The site on this CopC domain-containing protein from Mycobacteriaceae posed a mixed chemical problem. Its strands presented hydrophobic side chains and exposed backbone groups, while the neighboring loops carried both positive and negative charges. A nanobody had to cover the greasy surface without leaving buried polar groups short of partners.

Target: MRAIVLLAQSAALDQAGTVHALGLGWTASSTPVPQHALVIFVEVEWSELNTSFPIRAELVDSDGVRVAHTEHGVIKAKHKPVHPEGTPVTIPFTATIPPLKLVAGQRYQWRVSIDDEMHEDWLAGFTVTDEN

Starting nanobody: QVQLVESGGGVVQPGRSLRLSCAASGFTDDDYWMGWYRQAPGKQRELVAYIDLDDGSTRYADSVKGRFTISRDNSKNTMYLQMNSLKPEDTAVYYCARVRKNSFNDAYWGQGTQVTVSS

Folding the sequences together gives this model.
Amino acid sequence: MRAIVLLAQSAALDQAGTVHALGLGWTASSTPVPQHALVIFVEVEWSELNTSFPIRAELVDSDGVRVAHTEHGVIKAKHKPVHPEGTPVTIPFTATIPPLKLVAGQRYQWRVSIDDEMHEDWLAGFTVTDEN
Amino acid sequence: QVQLVESGGGVVQPGRSLRLSCAASGFTDDDYWMGWYRQAPGKQRELVAYIDLDDGSTRYADSVKGRFTISRDNSKNTMYLQMNSLKPEDTAVYYCARVRKNSFNDAYWGQGTQVTVSS
């Protein structure tokens, strides 16, 4: 299982399960950091289909101290007749994050864990530059 | 209107058992799972166990695996958490939740029930 974590200003899933996002790719903000969104694409391998995995995101500071988090969600990707055997399925997640008062001059990372495992690539970082 | 009502919490000694119940109403089952979360004082809320309402499959946090069992009465929209061999670290407010699959922000929560494990 692999994940891509993106920062957006806003994001939502439509009824077809496709992400609509505005303001992807920001890397700096003033504080309070305004409401923003995580977009998480989870690639589920063929052998992992029809199995449930817990997922969570946590915001950590440069010392590794958690300053915010999402609730645990659950990933379950099902086999569909149109999917070629042995191919992975991508599941999009979105989370709306309320405004956060953070420390200016600090760097932060949203880190994703799946099945209580974290990987160095499952993150999105930003810098808080000043007070607004 | 969706409503979740927990019951069965209490104070017990280490090594004893409790059974929590969660009565749910107003749902269709195929896009949701149900679970138990817990929050100890000064700690973040954590997922303890969940059951997929579609196929009945279950999953447990490592800290409770082998001691806790989640189950569902298919006819009554009631979920249970059987908690055996309770330890002081299991002390928490336990919440029932019904959560849309593949989502963080689309959940219904109960009010919580206190479980205290102390000598």

All structures and binding outcomes here came from a structure prediction model, and none was measured experimentally. A script chose the changes, and each round was compared with the parent sequence, meaning the best design up to that point.

## Round 1: D52N

Binder D52, in CDR2, lay against target K76 and formed a salt bridge with it. Swapping it for asparagine was predicted to weaken binding greatly. The model could not place the variant reliably, so losing the charge pair was only a plausible cause.

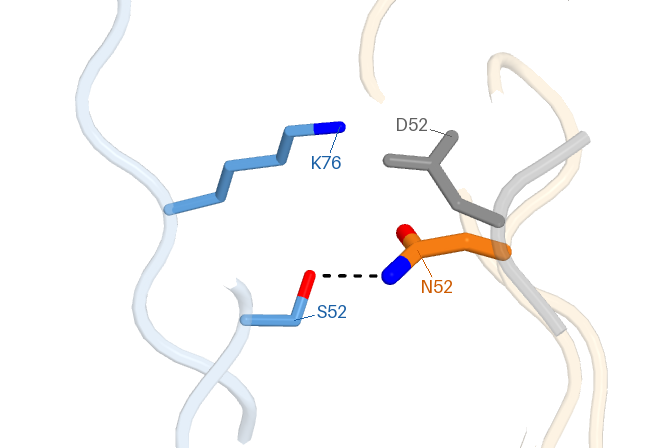
D52N beside target S52 and K76, with the old side chain gray, the new one orange and target residues blue. The close-ups each come from a single predicted structure, whose polar contacts are dashed; only those that persist from model to model count as bonds in the text.

## Round 2: N102L

In CDR3, N102 made a backbone-to-backbone hydrogen bond with target V74, bonded to the backbone of target K76 and touched target I91. Leucine was a predicted loss. No dependable pose emerged, but a hydrocarbon side chain cannot replace an amide's hydrogen bonds.

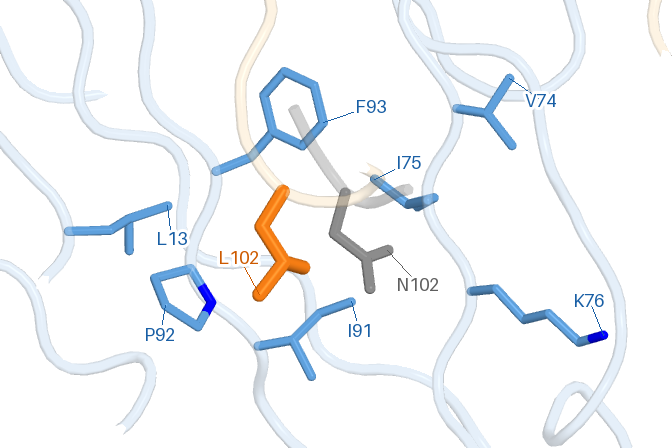
N102L near target V74, K76, I91 and F93.

## Round 3: D52N, S57R, K101Y

D52 paired with target K76, S57 in CDR2 grazed that lysine, and K101 in CDR3 sat near the like charges of target K76 and K78. The combination was predicted to strengthen binding and became the parent sequence.

The pose shifted. N52 hydrogen-bonded to target S52, R57 bonded to that serine's backbone, and Y101 rested against target S52, V74 and K76. Relief of charge repulsion may have made the aspartate dispensable, although no single change could be credited.

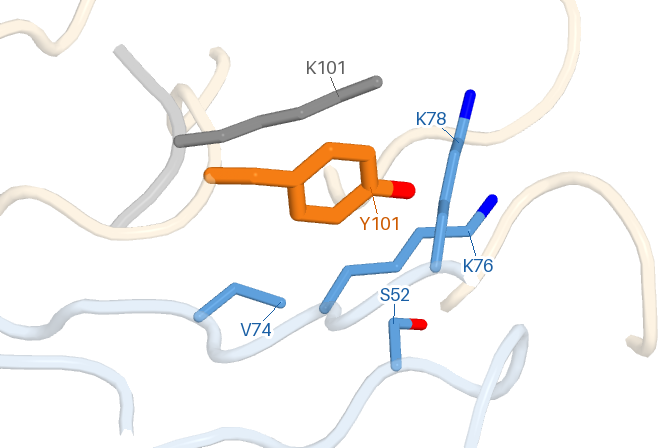
K101Y among target S52, V74, K76 and K78.

## Round 4: S103P

S103, in CDR3, only brushed target G73, V74 and F93. With proline, the nanobody was less likely to bind, by the model. P103 met target G17 in an altered pose, which gained salt bridges but lost the contacts of binder W33 with target S52 and P54. Proline's rigidity may have redirected the loop.

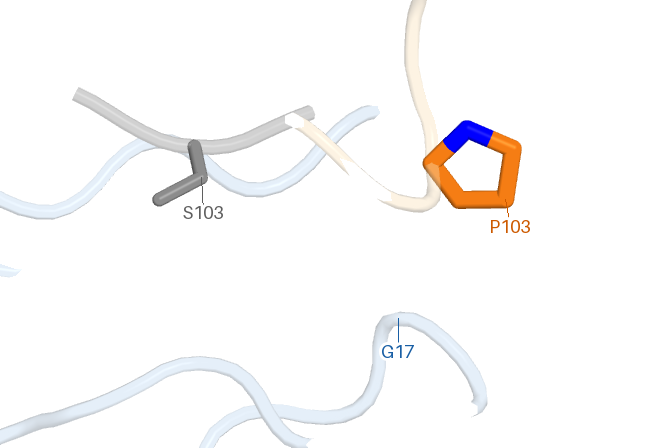
S103P near target G17, with the old binder overlaid on the new pose.

## Round 5: N52S, Y101L, N102I

N52 bonded to target S52, Y101 covered target S52, V74 and K76, and N102 held the target backbone at V74 and K76. Replacing all three was a large predicted loss. Without a trustworthy pose the cause stayed uncertain, though removing the N102 amide echoed round 2.

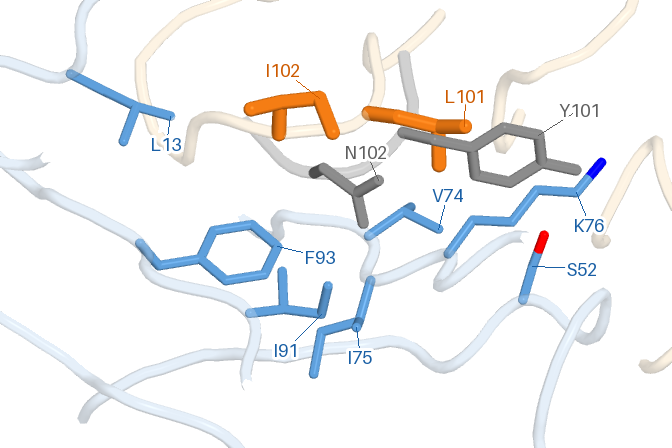
N102I and Y101L near target S52, V74, K76 and I91.

## Round 6: N102W

In the parent sequence, N102 still bonded to the target backbone beside target I91. Tryptophan was far inferior by the score. The model found no convincing arrangement, perhaps because the bulky indole could neither fit nor reproduce the amide's bonding.

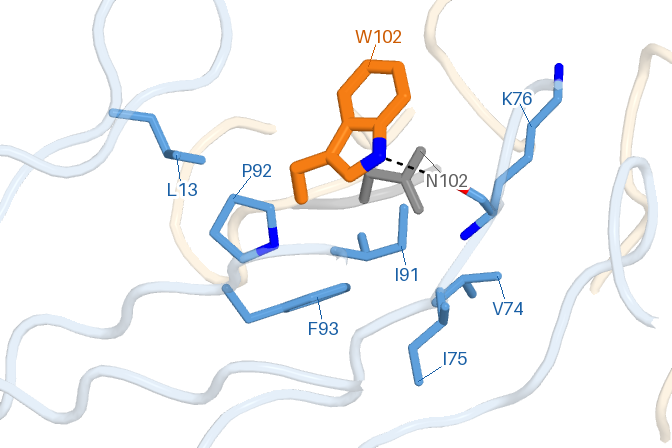
N102W beside target V74, K76, I91 and F93.

## Round 7: D31N, R100S, S103G

D31, in CDR1, formed a salt bridge with target K76, while R100 and S103 in CDR3 made glancing contact around target V74. Together these changes were predicted to be very harmful. The pose was unresolved, and either the missing charge or a looser CDR3 could have contributed.

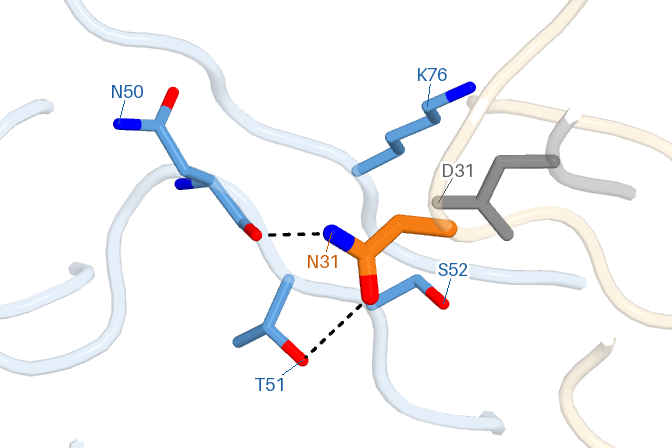
D31N near target N50, T51, S52 and K76.

## Round 8: V99K

V99, in CDR3, sat against target G73 and V74. Lysine brought a predicted gain and was carried forward. K99 hydrogen-bonded to the backbone of target H72, and framework R45 gained a salt bridge with target E71, while binder W33 and R57 lost their bonds to target S52. The benefit may have come from the new bond or from this wider rearrangement.

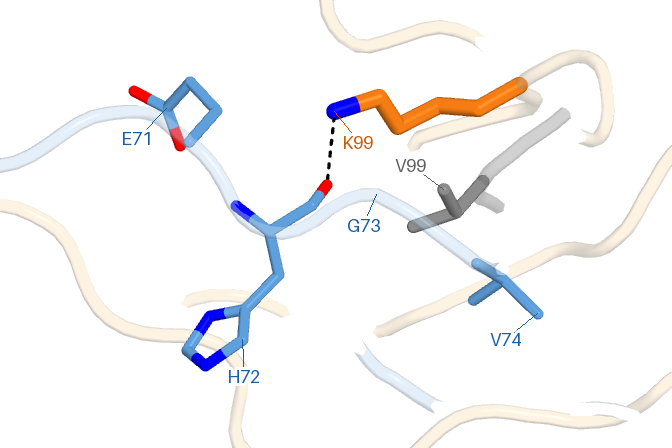
V99K alongside target E71, H72, G73 and V74.

## Round 9: N102G

This change removed the side chain that reached the target's K76 backbone and I91. By the model, the variant was much less likely to bind. No reliable pose was found. Glycine can still make backbone hydrogen bonds, so the result suggested that asparagine's side chain mattered, through its contacts or by restraining the loop.

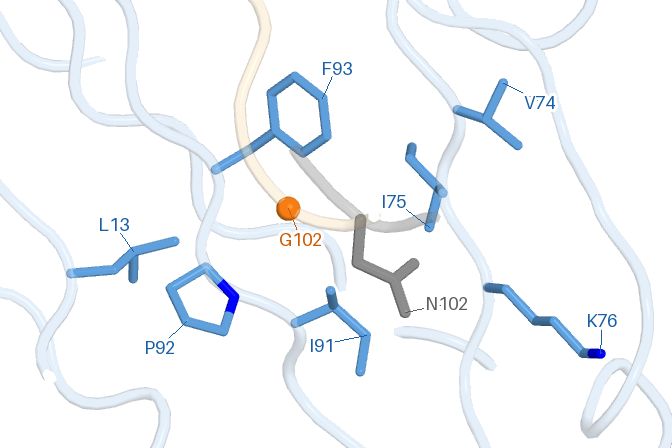
N102G near target V74, I75, K76 and I91.

## Round 10: A107G

A107, in CDR3, had no lasting contact with the target. Glycine was superior by the score and joined the parent sequence. It made no lasting contact either. Binder Y50 gained packing against target S52, while the bond from K99 to target H72 was among the contacts lost. These shifts did not clearly explain the result, and an effect on loop shape was possible.

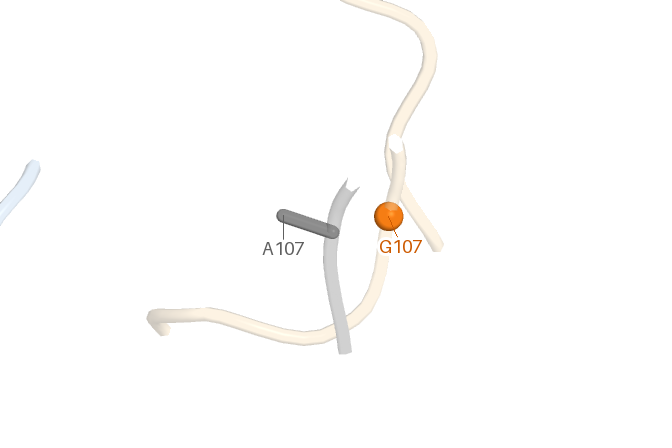
A107G, with no target residue near enough to draw.

## Round 11: Y101R

Y101 lay across target V74 and K76. Arginine was predicted to weaken binding sharply. The model settled on no firm pose, but restoring a positive charge near target K76 and K78 probably brought back repulsion.

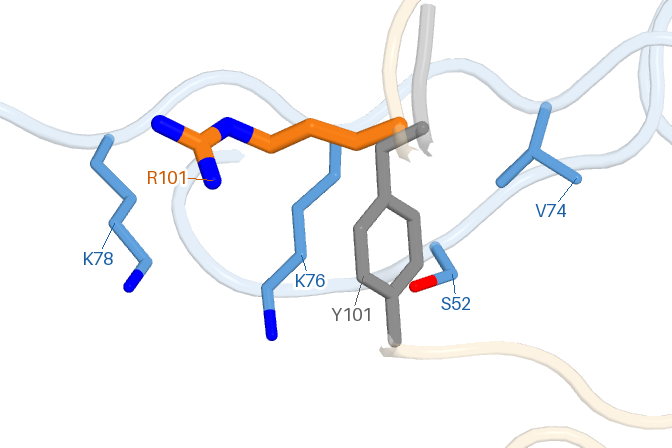
Y101R near target S52, V74, K76 and K78.

## Round 12: K99H

By now K99 only skimmed target E71 and H72. Histidine was predicted to be harmful. H99 made no persistent contact, and hydrogen bonds from binder Y37 to the target H72 backbone and from binder Y50 to target S52 disappeared. The position seemed to act partly through its neighbors.

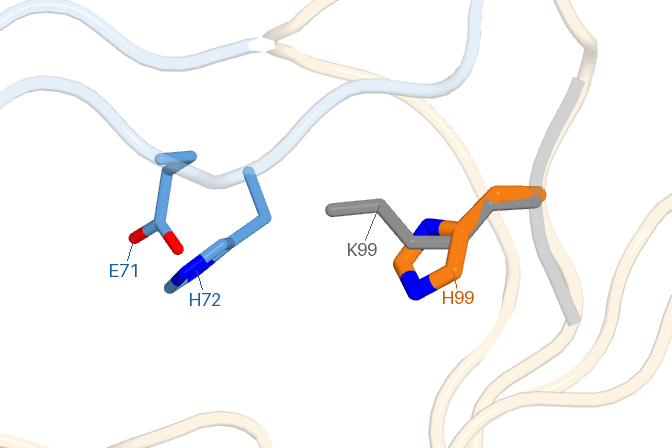
K99H beside target E71 and H72.

## Round 13: Y101L

The tyrosine covering target V74 and K76 became leucine, this time alone. A large predicted loss followed. L101 touched the same two residues, but binder Y37, R45 and Y50 lost polar links to target H72, E71 and S52, respectively. A branched aliphatic group apparently supported the overall fit less well than a flat ring.

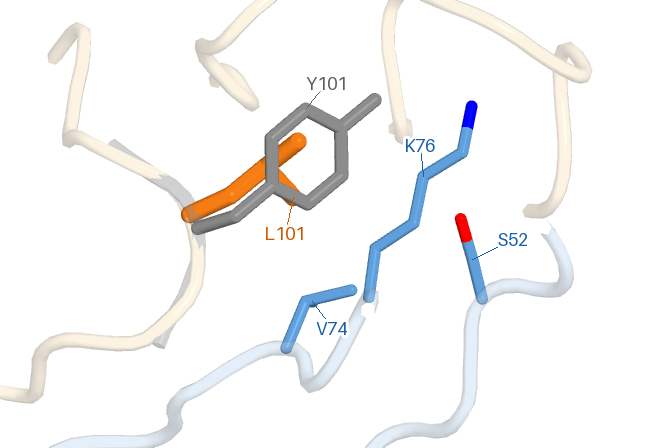
Y101L beside target S52, V74 and K76.

## Round 14: D55A

D55, in CDR2, formed a salt bridge with target K76. Alanine made the nanobody far less likely to bind, by the model. A55 had no consistent target contact and nothing else changed, which pointed to the charge pair itself as important.

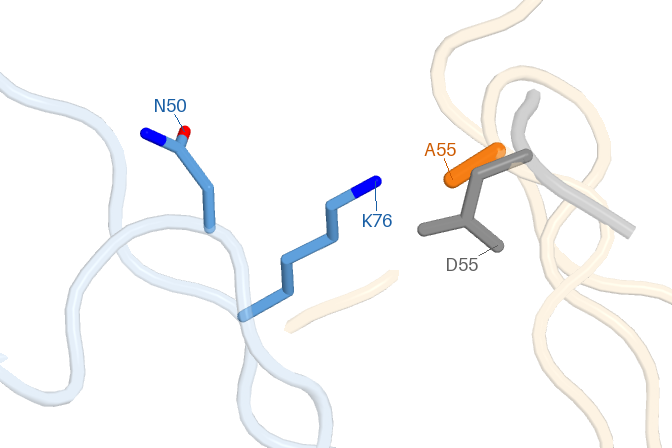
D55A near target N50 and K76.

## Round 15: W33Y, R57S, Y101K

W33, in CDR1, covered target G73 and V74, R57 lightly touched target T51, and Y101 lay on target V74 and K76. The trio was markedly inferior by the score. Y33 kept target V74 and bonded to the target H72 backbone. K101 kept the packing and bonded to target S52, but put its charge near target K76. Repulsion was one likely contributor, alongside hydrogen bonds lost by binder Y37 and Y50.

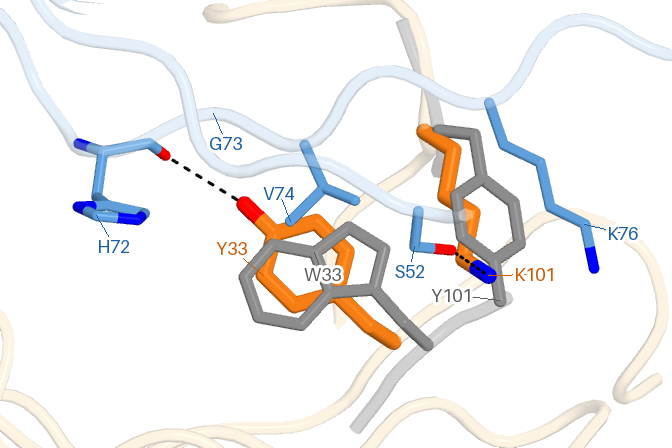
Y101K and W33Y with target S52, H72, G73, V74 and K76.

## Round 16: Y101F

This change took only the hydroxyl from the ring lying on target V74 and K76. It was predicted to weaken binding, though less severely than leucine. F101 kept both contacts, but binder D55 lost its salt bridge with target K76. The ring seemed to do much of the work, with the hydroxyl perhaps helping organize the polar surroundings.

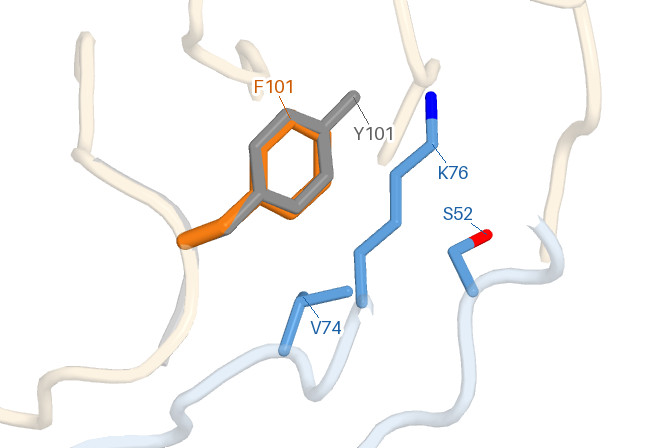
Y101F next to target S52, V74 and K76.

## Round 17: W33V, D54Y, F104Y

W33 rested on target G73 and V74, and D54 in CDR2 paired with target K76 and K78. F104, in CDR3, nestled among target I40, I55, T70, F93 and A95. The predicted loss was large, and no credible pose remained. Reduced packing, a missing charge or a hydroxyl in a mostly hydrophobic pocket could each have been responsible.

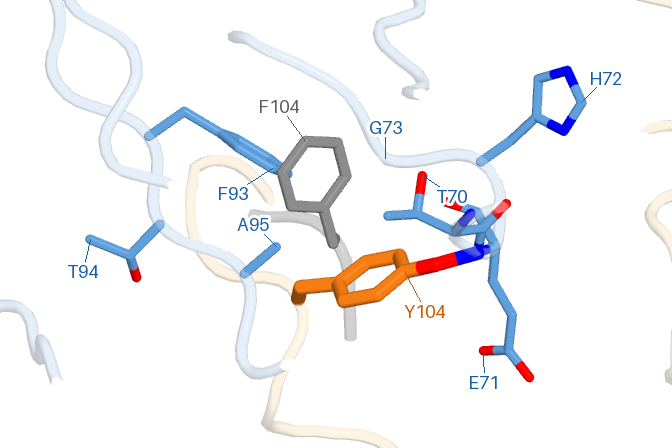
F104Y near target T70, G73, F93 and A95.

## Round 18: W33I, Y50F, R59V

W33 covered target G73 and V74. In CDR2, Y50 bonded to target S52 and touched target V74, while R59 paired with target D115. These changes were predicted to be strongly harmful. I33 and F50 retained only target V74, V59 met target P54, and salt bridges from binder R45 and D55 vanished too. Hydrophobic contact apparently did not make up for the polar losses, though individual effects could not be separated.

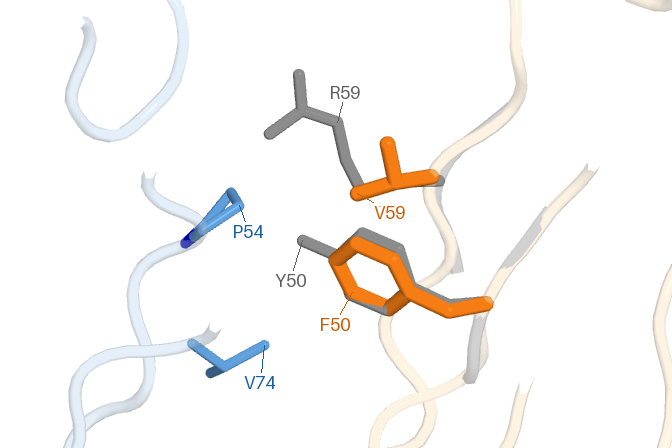
Y50F and R59V near target P54 and V74, with the old binder overlaid on the new pose.

## The final design

The best design came from round 10 and carried D52N, S57R, V99K, K101Y and A107G. By the model it was far more likely to bind than the start, with a confidently predicted interface.

Final nanobody: QVQLVESGGGVVQPGRSLRLSCAASGFTDDDYWMGWYRQAPGKQRELVAYINLDDGRTRYADSVKGRFTISRDNSKNTMYLQMNSLKPEDTAVYYCARKRYNSFNDGYWGQGTQVTVSS

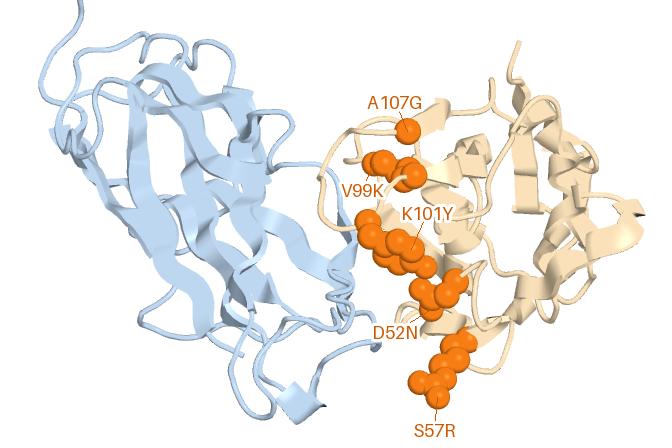
The final complex, with the target pale blue, the binder pale orange and side chains that differ from the start as orange spheres.

## What the predictions favored

Along the target's V74 to K76 stretch, the predictions favored asparagine at binder position 102 for backbone hydrogen bonding and tyrosine at 101 for packing. Acidic D31, D54 and D55 complemented target K76 and K78, with D55 supported by a single change.

Binder W33 and F104 supplied aromatic packing, Y50 a hydrogen bond and R59 a salt bridge, but these were changed only in groups. Framework Y37, R45, L47 and W109 contacted target E71 or H72 and went untested. Lysine at binder 99 and glycine at 107 were preferred, probably for indirect reasons.

The changes to avoid in the binder, by these predictions, were a positive charge or leucine at 101, replacing the amide at 102, proline at 103 and removing the acid at 55.